User: How can a binder grip a mostly helical surface that mixes greasy and charged side chains, when any polar group it buries needs a new partner? The binder is a nanobody, and the target a DUF222 domain-containing protein from an unclassified Microbacterium.

Target: MSTRPAAPRRRDTRSRGAVLRELERIRARIAALQAEELGLLARADAIAAEQTARVPSSAGREREMPLREMAAEVGTVLRRSDRVIQDRLHDATVLVTGFPATVAALRSGAIDTSHVR

Starting nanobody: QVQLVETGGGLVQAGGSLRLSCAASGRTIRTIAMAWFRQAPGTEREFVALILRSGNTIYADSVKGRFVISRDNDKNMAYLQMNSLKSEDTAIYYCGAIVNYYNLLGGSADSANYWGQGTQVTVSS

Predicted complex (target, then binder):
Amino acid sequence: MSTRPAAPRRRDTRSRGAVLRELERIRARIAALQAEELGLLARADAIAAEQTARVPSSAGREREMPLREMAAEVGTVLRRSDRVIQDRLHDATVLVTGFPATVAALRSGAIDTSHVR
Amino acid sequence: QVQLVETGGGLVQAGGSLRLSCAASGRTIRTIAMAWFRQAPGTEREFVALILRSGNTIYADSVKGRFVISRDNDKNMAYLQMNSLKSEDTAIYYCGAIVNYYNLLGGSADSANYWGQGTQVTVSS
Repeated sequence: MSTRPAAPRRRDTRSRGAVLRELERIRARIAALQAEELGLLARADAIAAEQTARVPSSAGREREMPLREMAAEVGTVLRRSDRVIQDRLHDATVLVTGFPATVAALRSGAIDTSHVR
Repeated sequence: QVQLVETGGGLVQAGGSLRLSCAASGRTIRTIAMAWFRQAPGTEREFVALILRSGNTIYADSVKGRFVISRDNDKNMAYLQMNSLKSEDTAIYYCGAIVNYYNLLGGSADSANYWGQGTQVTVSS
């Protein structure tokens, strides 16, 4: 006695209502992932700041190096320039520390990044 | 250290418009976030709008669709265009520069914020 594995179930998109419900679900999941990304970017910014705190305040340009190094590494992962990443790290920190209700709404899927803009 | 000076406040009829300006000096604003807050008598200072270093913006729910924050990094200026004004928009409006988000090292989310002296906006009905 043997049975073949059933084919993977397809999502039901045969009706207009079902398609609209699936689109809403997908957009909520995307928003939640974007909130997670903001948290990680803010954490990266905090790591760079901890490293900067270990550089003497009189060191001038050397105090910029931890942020530049972090931005370069994150930029490799995200395929973006280090300048774009520095902007995103700063933005993420501002949002996470100063606007937690907005980040929570994004994490829960109640809004998406277009609302942040 | 940055110094901020707000201009453009005044008396305006409900439904009218005003444009506030914030002139920054002492450092470039290109690398920092700029914000507007307001305070009506007997209340705490209330967030109005934020423009991030990237240019992305966030608004308080009470002003969404009516107010537009912007920046001109070359002129070292931030602006608040206020349209469809209501009497509840009456307040002193403060421009803020949001710096030092790295205060997490001290176990606090507080940042060093710089504020202007404010400009009065009065909306008559």

Model: Structures and binding effects here are a model's plausible guesses, not measurements. Numbering is sequential along each chain, not an antibody scheme. Mutations are always the binder's, and each trial builds on and is compared with the running best.

User: What does Ile58Leu/Gly107Thr do?

Model: It is predicted to bind more tightly and becomes the running best. CDR2 residue 58 trades packing on target Val116 for Thr102, while CDR3 residue 107 has no stable contact either way. Leucine's different branching may fit better, but neither mutation is isolated.

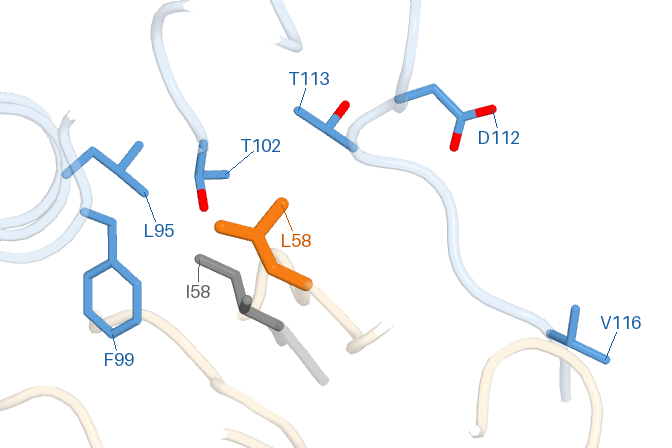
Ile58Leu near target Thr102 and Val116, with the old side chain gray, the new orange and target residues blue. Throughout, dashed lines are the polar contacts of just the one model drawn; the text follows the consensus of the predictions, so the two can differ.

User: And Leu50Arg/Arg53Asn, in CDR2?

Model: This is computed to be strongly unfavorable, with no reliable placement. Leu50 ordinarily packs on target Phe99, and Arg53 forms a salt bridge with target Asp87. Adding charge at the greasy contact and removing it from the acidic one could both hurt.

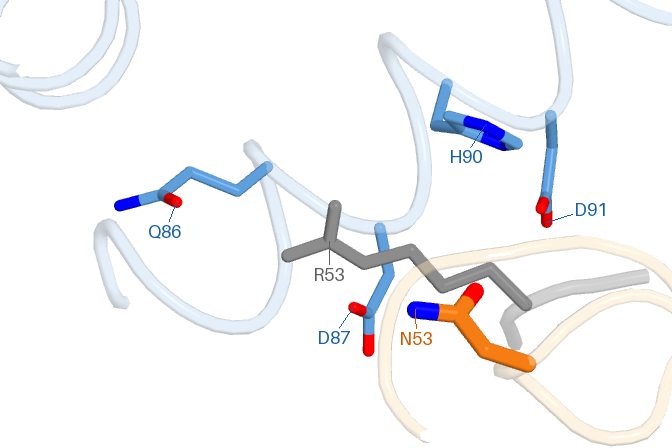
Arg53Asn, laid onto the earlier pose, near target Asp87 and His90.

User: What about Ala33Ser/Asn100Gly/Gly106Arg/Asp110Glu?

Model: Tighter binding is predicted, so all four carry forward. In CDR1, Ser33 swaps alanine's packing on target Val94 for hydrogen bonds to His90, plausibly a useful polar match. In CDR3, Gly100 grazes that histidine, Arg106 meets target Thr52 despite like-charged Arg63 nearby, and Glu110 has no stable contact. Credit cannot be divided.

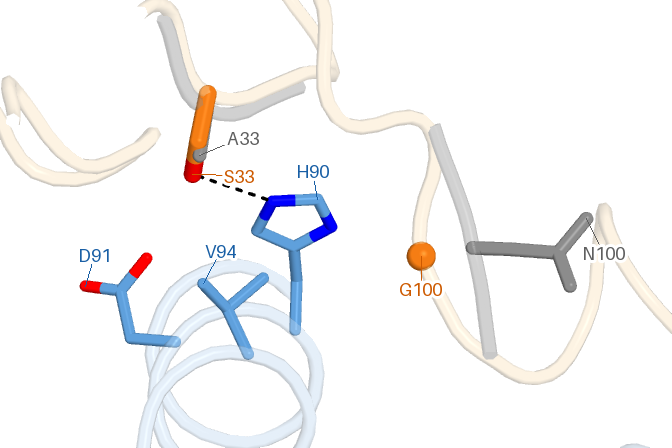
Ala33Ser and Asn100Gly near target His90 and Val94.

User: Ser33Asn/Leu52Arg/Thr57Glu/Leu105Ala?

Model: The variant is predicted to bind far more weakly, and its position is uncertain. CDR2's Leu52 normally rests on target Asp91, Val94 and Leu95, a partly greasy patch likely awkward for arginine. The hydrogen bonds from binder Ser33 and Thr57 are also at risk.

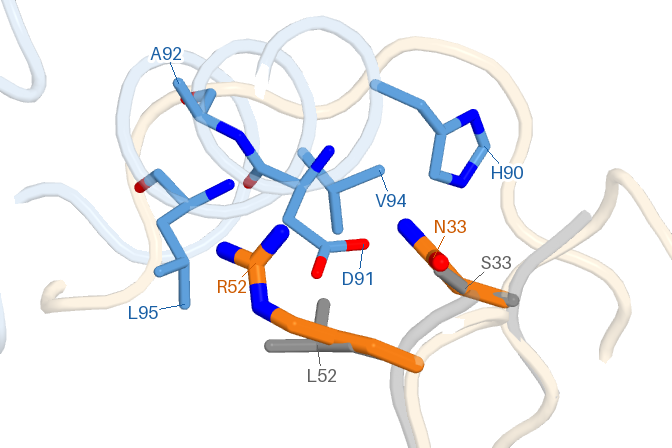
Leu52Arg and Ser33Asn, laid onto the earlier pose, near target His90, Val94 and Leu95.

User: Ile98Val/Leu105Ala/Ser108Leu, all in CDR3?

Model: These are computed to be unfavorable. Val98 still packs on target Val94, but shortening Leu105 gives up target Ala49, and Leu108 only brushes target Val94 and Gly98. The contacts single out no cause.

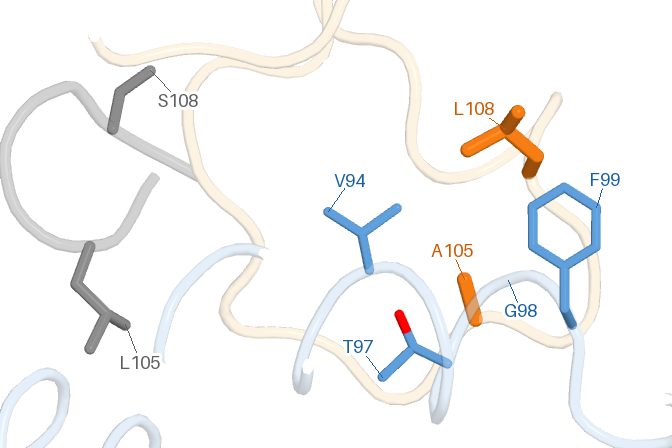
Leu105Ala and Ser108Leu near target Val94 and Gly98, with the old binder laid onto the new pose.

User: How does Leu52Thr/Arg53Ser fare?

Model: Much weaker binding is predicted, without a trustworthy pose. These short, polar CDR2 side chains probably can neither cover target Val94 and Leu95 nor pair with Asp87 as the originals do.

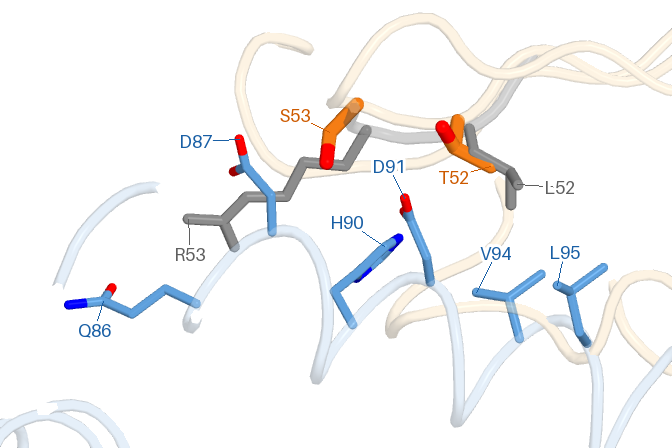
Arg53Ser and Leu52Thr, laid onto the earlier pose, near target Asp87, Val94 and Leu95.

User: And Ile98Val/Tyr102Lys/Leu105Ala?

Model: Predicted binding is about unchanged, so the running best stays. The pose shifts: Lys102 loses tyrosine's packing on target Ala49 and Leu67, Ala105 skims target Thr97 and Gly98, and binder Asn56 gains target Arg117. These CDR3 contacts seem negotiable.

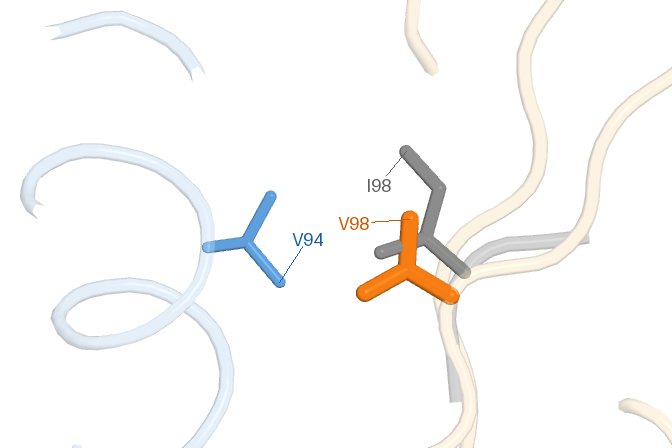
Ile98Val beside target Val94.

User: Leu52Asn/Asn56Asp/Ile98Val/Arg106Tyr?

Model: The set is computed to be highly unfavorable and cannot be placed confidently. Polar asparagine replacing Leu52 against target Val94 and Leu95 is a plausible cause, though Arg106's packing on target Thr52 is also at stake.

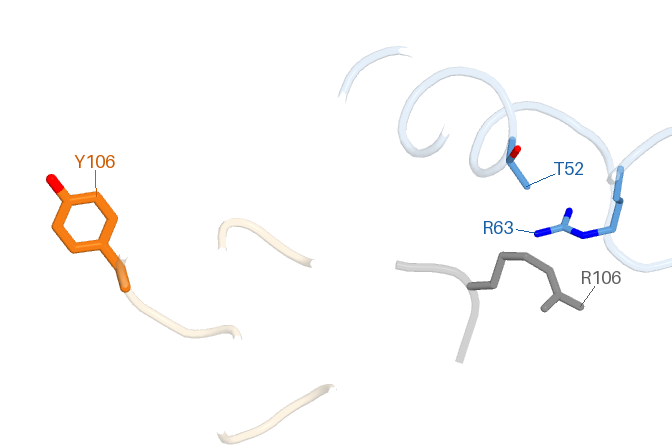
Arg106Tyr, laid onto the earlier pose, near target Thr52 and Arg63.

User: What happens with Leu52Met/Ser54Gly/Thr57Asp/Tyr101Gln?

Model: It is predicted to bind more weakly. In CDR2, Met52 keeps target Leu95 but loses Val94, Gly54 retains only the backbone hydrogen bond to target Asp91, and Asp57 loses threonine's bonds to target Arg117. CDR3's Gln101 no longer packs on target Ala46 and only grazes Thr93. Several small losses may add up.

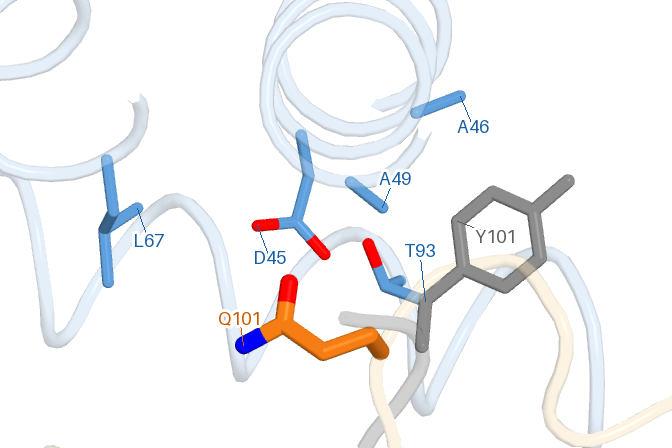
Tyr101Gln near target Asp45, Ala46 and Thr93.

User: Ser54Ala/Ile98Thr/Tyr102Phe?

Model: Together they are computed to be very unfavorable, leaving no dependable pose. Ala54 lacks the hydroxyl that bonds to target Asp91, and Thr98 would bring one to greasy target Val94. Either might matter, as might the hydroxyl removed from binder residue 102.

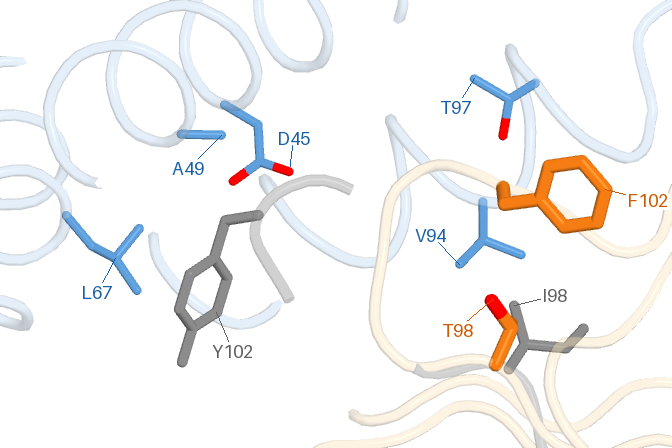
Tyr102Phe and Ile98Thr, laid onto the earlier pose, near target Ala49, Leu67 and Val94.

User: Arg53Lys/Ser54Arg/Tyr101Ser/Leu105Arg?

Model: Binding is predicted to be far weaker. Lys53 preserves the salt bridge to target Asp87, but Arg54 gives up its bonds to target Asp91 and approaches Arg88, which probably repels it. The pose shifts, and both mutated CDR3 residues lose their packing. The salt bridge alone seems insufficient.

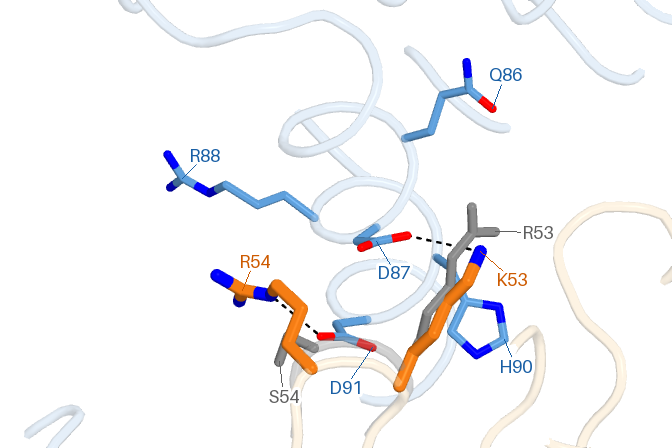
Arg53Lys and Ser54Arg near target Asp87, Arg88 and Asp91.

User: What of Thr31Ile/Ser54Phe/Asn56Thr/Val99Asp?

Model: This combination is computed to be strongly unfavorable, and its placement is unreliable. Three of the original residues touch the target only lightly, whereas Ser54 hydrogen-bonds to target Asp91. A bulky ring without a hydroxyl is therefore a natural suspect.

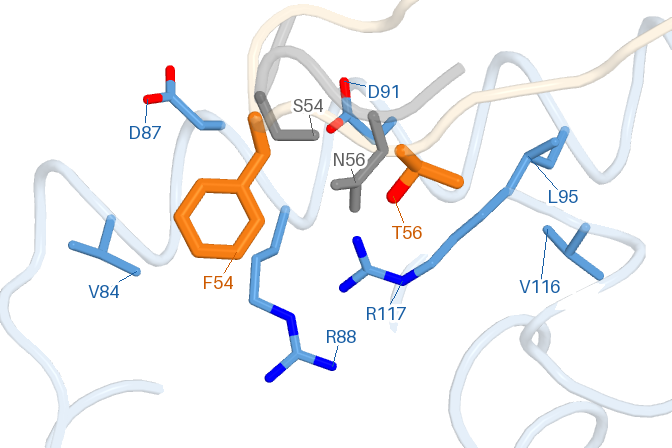
Ser54Phe and Asn56Thr with target Asp91, Val116 and Arg117.

User: Ser33Thr/Thr57Tyr/Val99Ser/Leu105Phe?

Model: It is predicted to bind much more weakly. In a shifted pose, Thr33 keeps its side-chain hydrogen bond to target His90 but loses the backbone one, and Tyr57 trades bonds to target Arg117 for packing on Val116. Phe105 leaves target Ala49. Larger side chains may disturb the alignment that backbone bonds need.

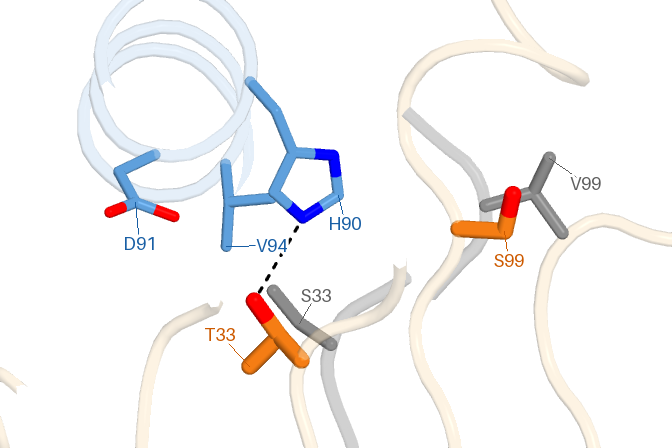
Ser33Thr and Val99Ser near target His90.

User: And Ile98Val/Asn103Lys/Ser111Leu?

Model: These CDR3 mutations are computed to be favorable and join the running best. Val98 keeps target Val94, Lys103 grazes target Thr97, and Leu111 packs on target Phe99, where serine had no stable contact. Covering that ring plausibly helps, though binder Leu58 and Tyr102 also gain hydrogen bonds, to target Val116 and Asp45 respectively.

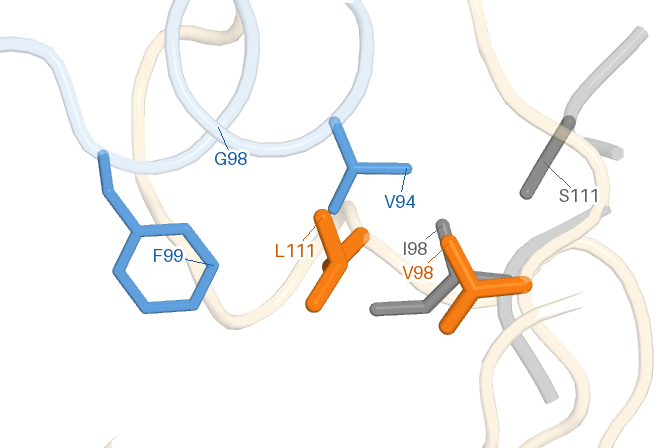
Ile98Val and Ser111Leu near target Val94 and Phe99.

User: Thr31Val/Ser54Pro/Leu104Val?

Model: The prediction is much weaker binding. Proline has neither a hydroxyl nor a backbone NH, and residue 54 now merely rests against target Asp91. The shorter Val104 in CDR3 also loses target Thr97 and Pro100. Both losses probably count, while CDR1 residue 31 still grazes target His90.

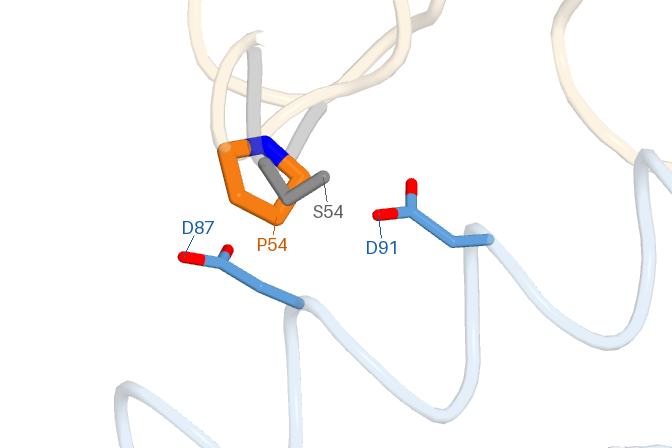
Ser54Pro near target Asp87 and Asp91.

User: Ile32Leu/Met34Ile/Ser108Leu?

Model: The set is computed to be roughly neutral and is not kept. The two CDR1 residues make little or no contact before or after. Leu108 packs on target Gly98 and Phe99, but binder Thr57 and Leu58 lose backbone hydrogen bonds, perhaps cancelling the gain.

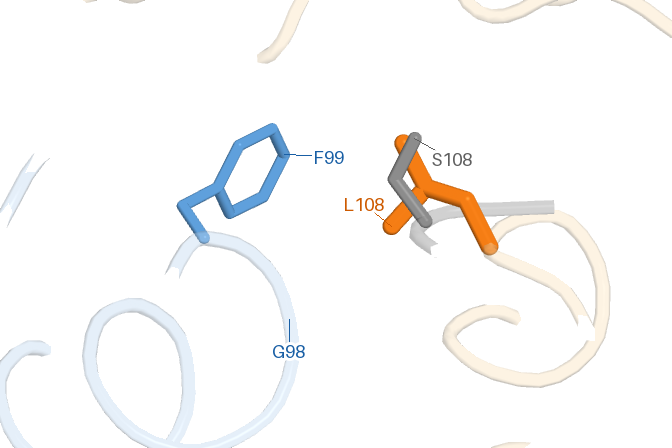
Ser108Leu beside target Gly98 and Phe99.

User: Which design is best overall?

Model: The one carrying Ala33Ser/Ile58Leu/Ile98Val/Asn100Gly/Asn103Lys/Gly106Arg/Gly107Thr/Asp110Glu/Ser111Leu. It is predicted to bind far more tightly than the start, with moderate confidence in its modelled interface.

Final nanobody: QVQLVETGGGLVQAGGSLRLSCAASGRTIRTISMAWFRQAPGTEREFVALILRSGNTLYADSVKGRFVISRDNDKNMAYLQMNSLKSEDTAIYYCGAVVGYYKLLRTSAELANYWGQGTQVTVSS

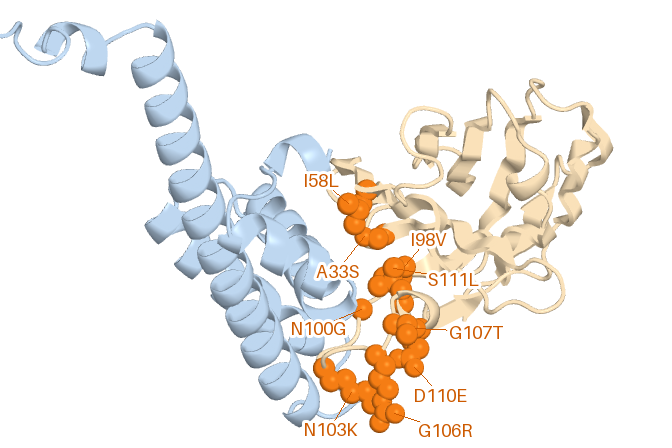
The whole final complex, with the target pale blue, the binder pale orange and side chains that differ from the start as orange spheres.

User: So what does this target want?

Model: The predictions favor a CDR2 matched to the target's helix: a leucine at 52 against target Val94 and Leu95, a long cation at 53 for target Asp87, and a small hydroxyl at 54 for target Asp91. Binder Ser33 bonds to target His90, while binder Thr57 and Leu58 pair with the backbone of target Val116 and Arg117.

They also favor greasy cover for target Phe99, supplied by binder Phe47, Leu50, Leu58 and Leu111, with binder Val98 on target Val94 and Leu104 on target Thr97 and Pro100. They disfavor polar or charged replacements at binder positions 50 and 52, a short side chain at 53, and bulk, positive charge or proline at 54. Because the mutations come in groups, each preference remains an inference.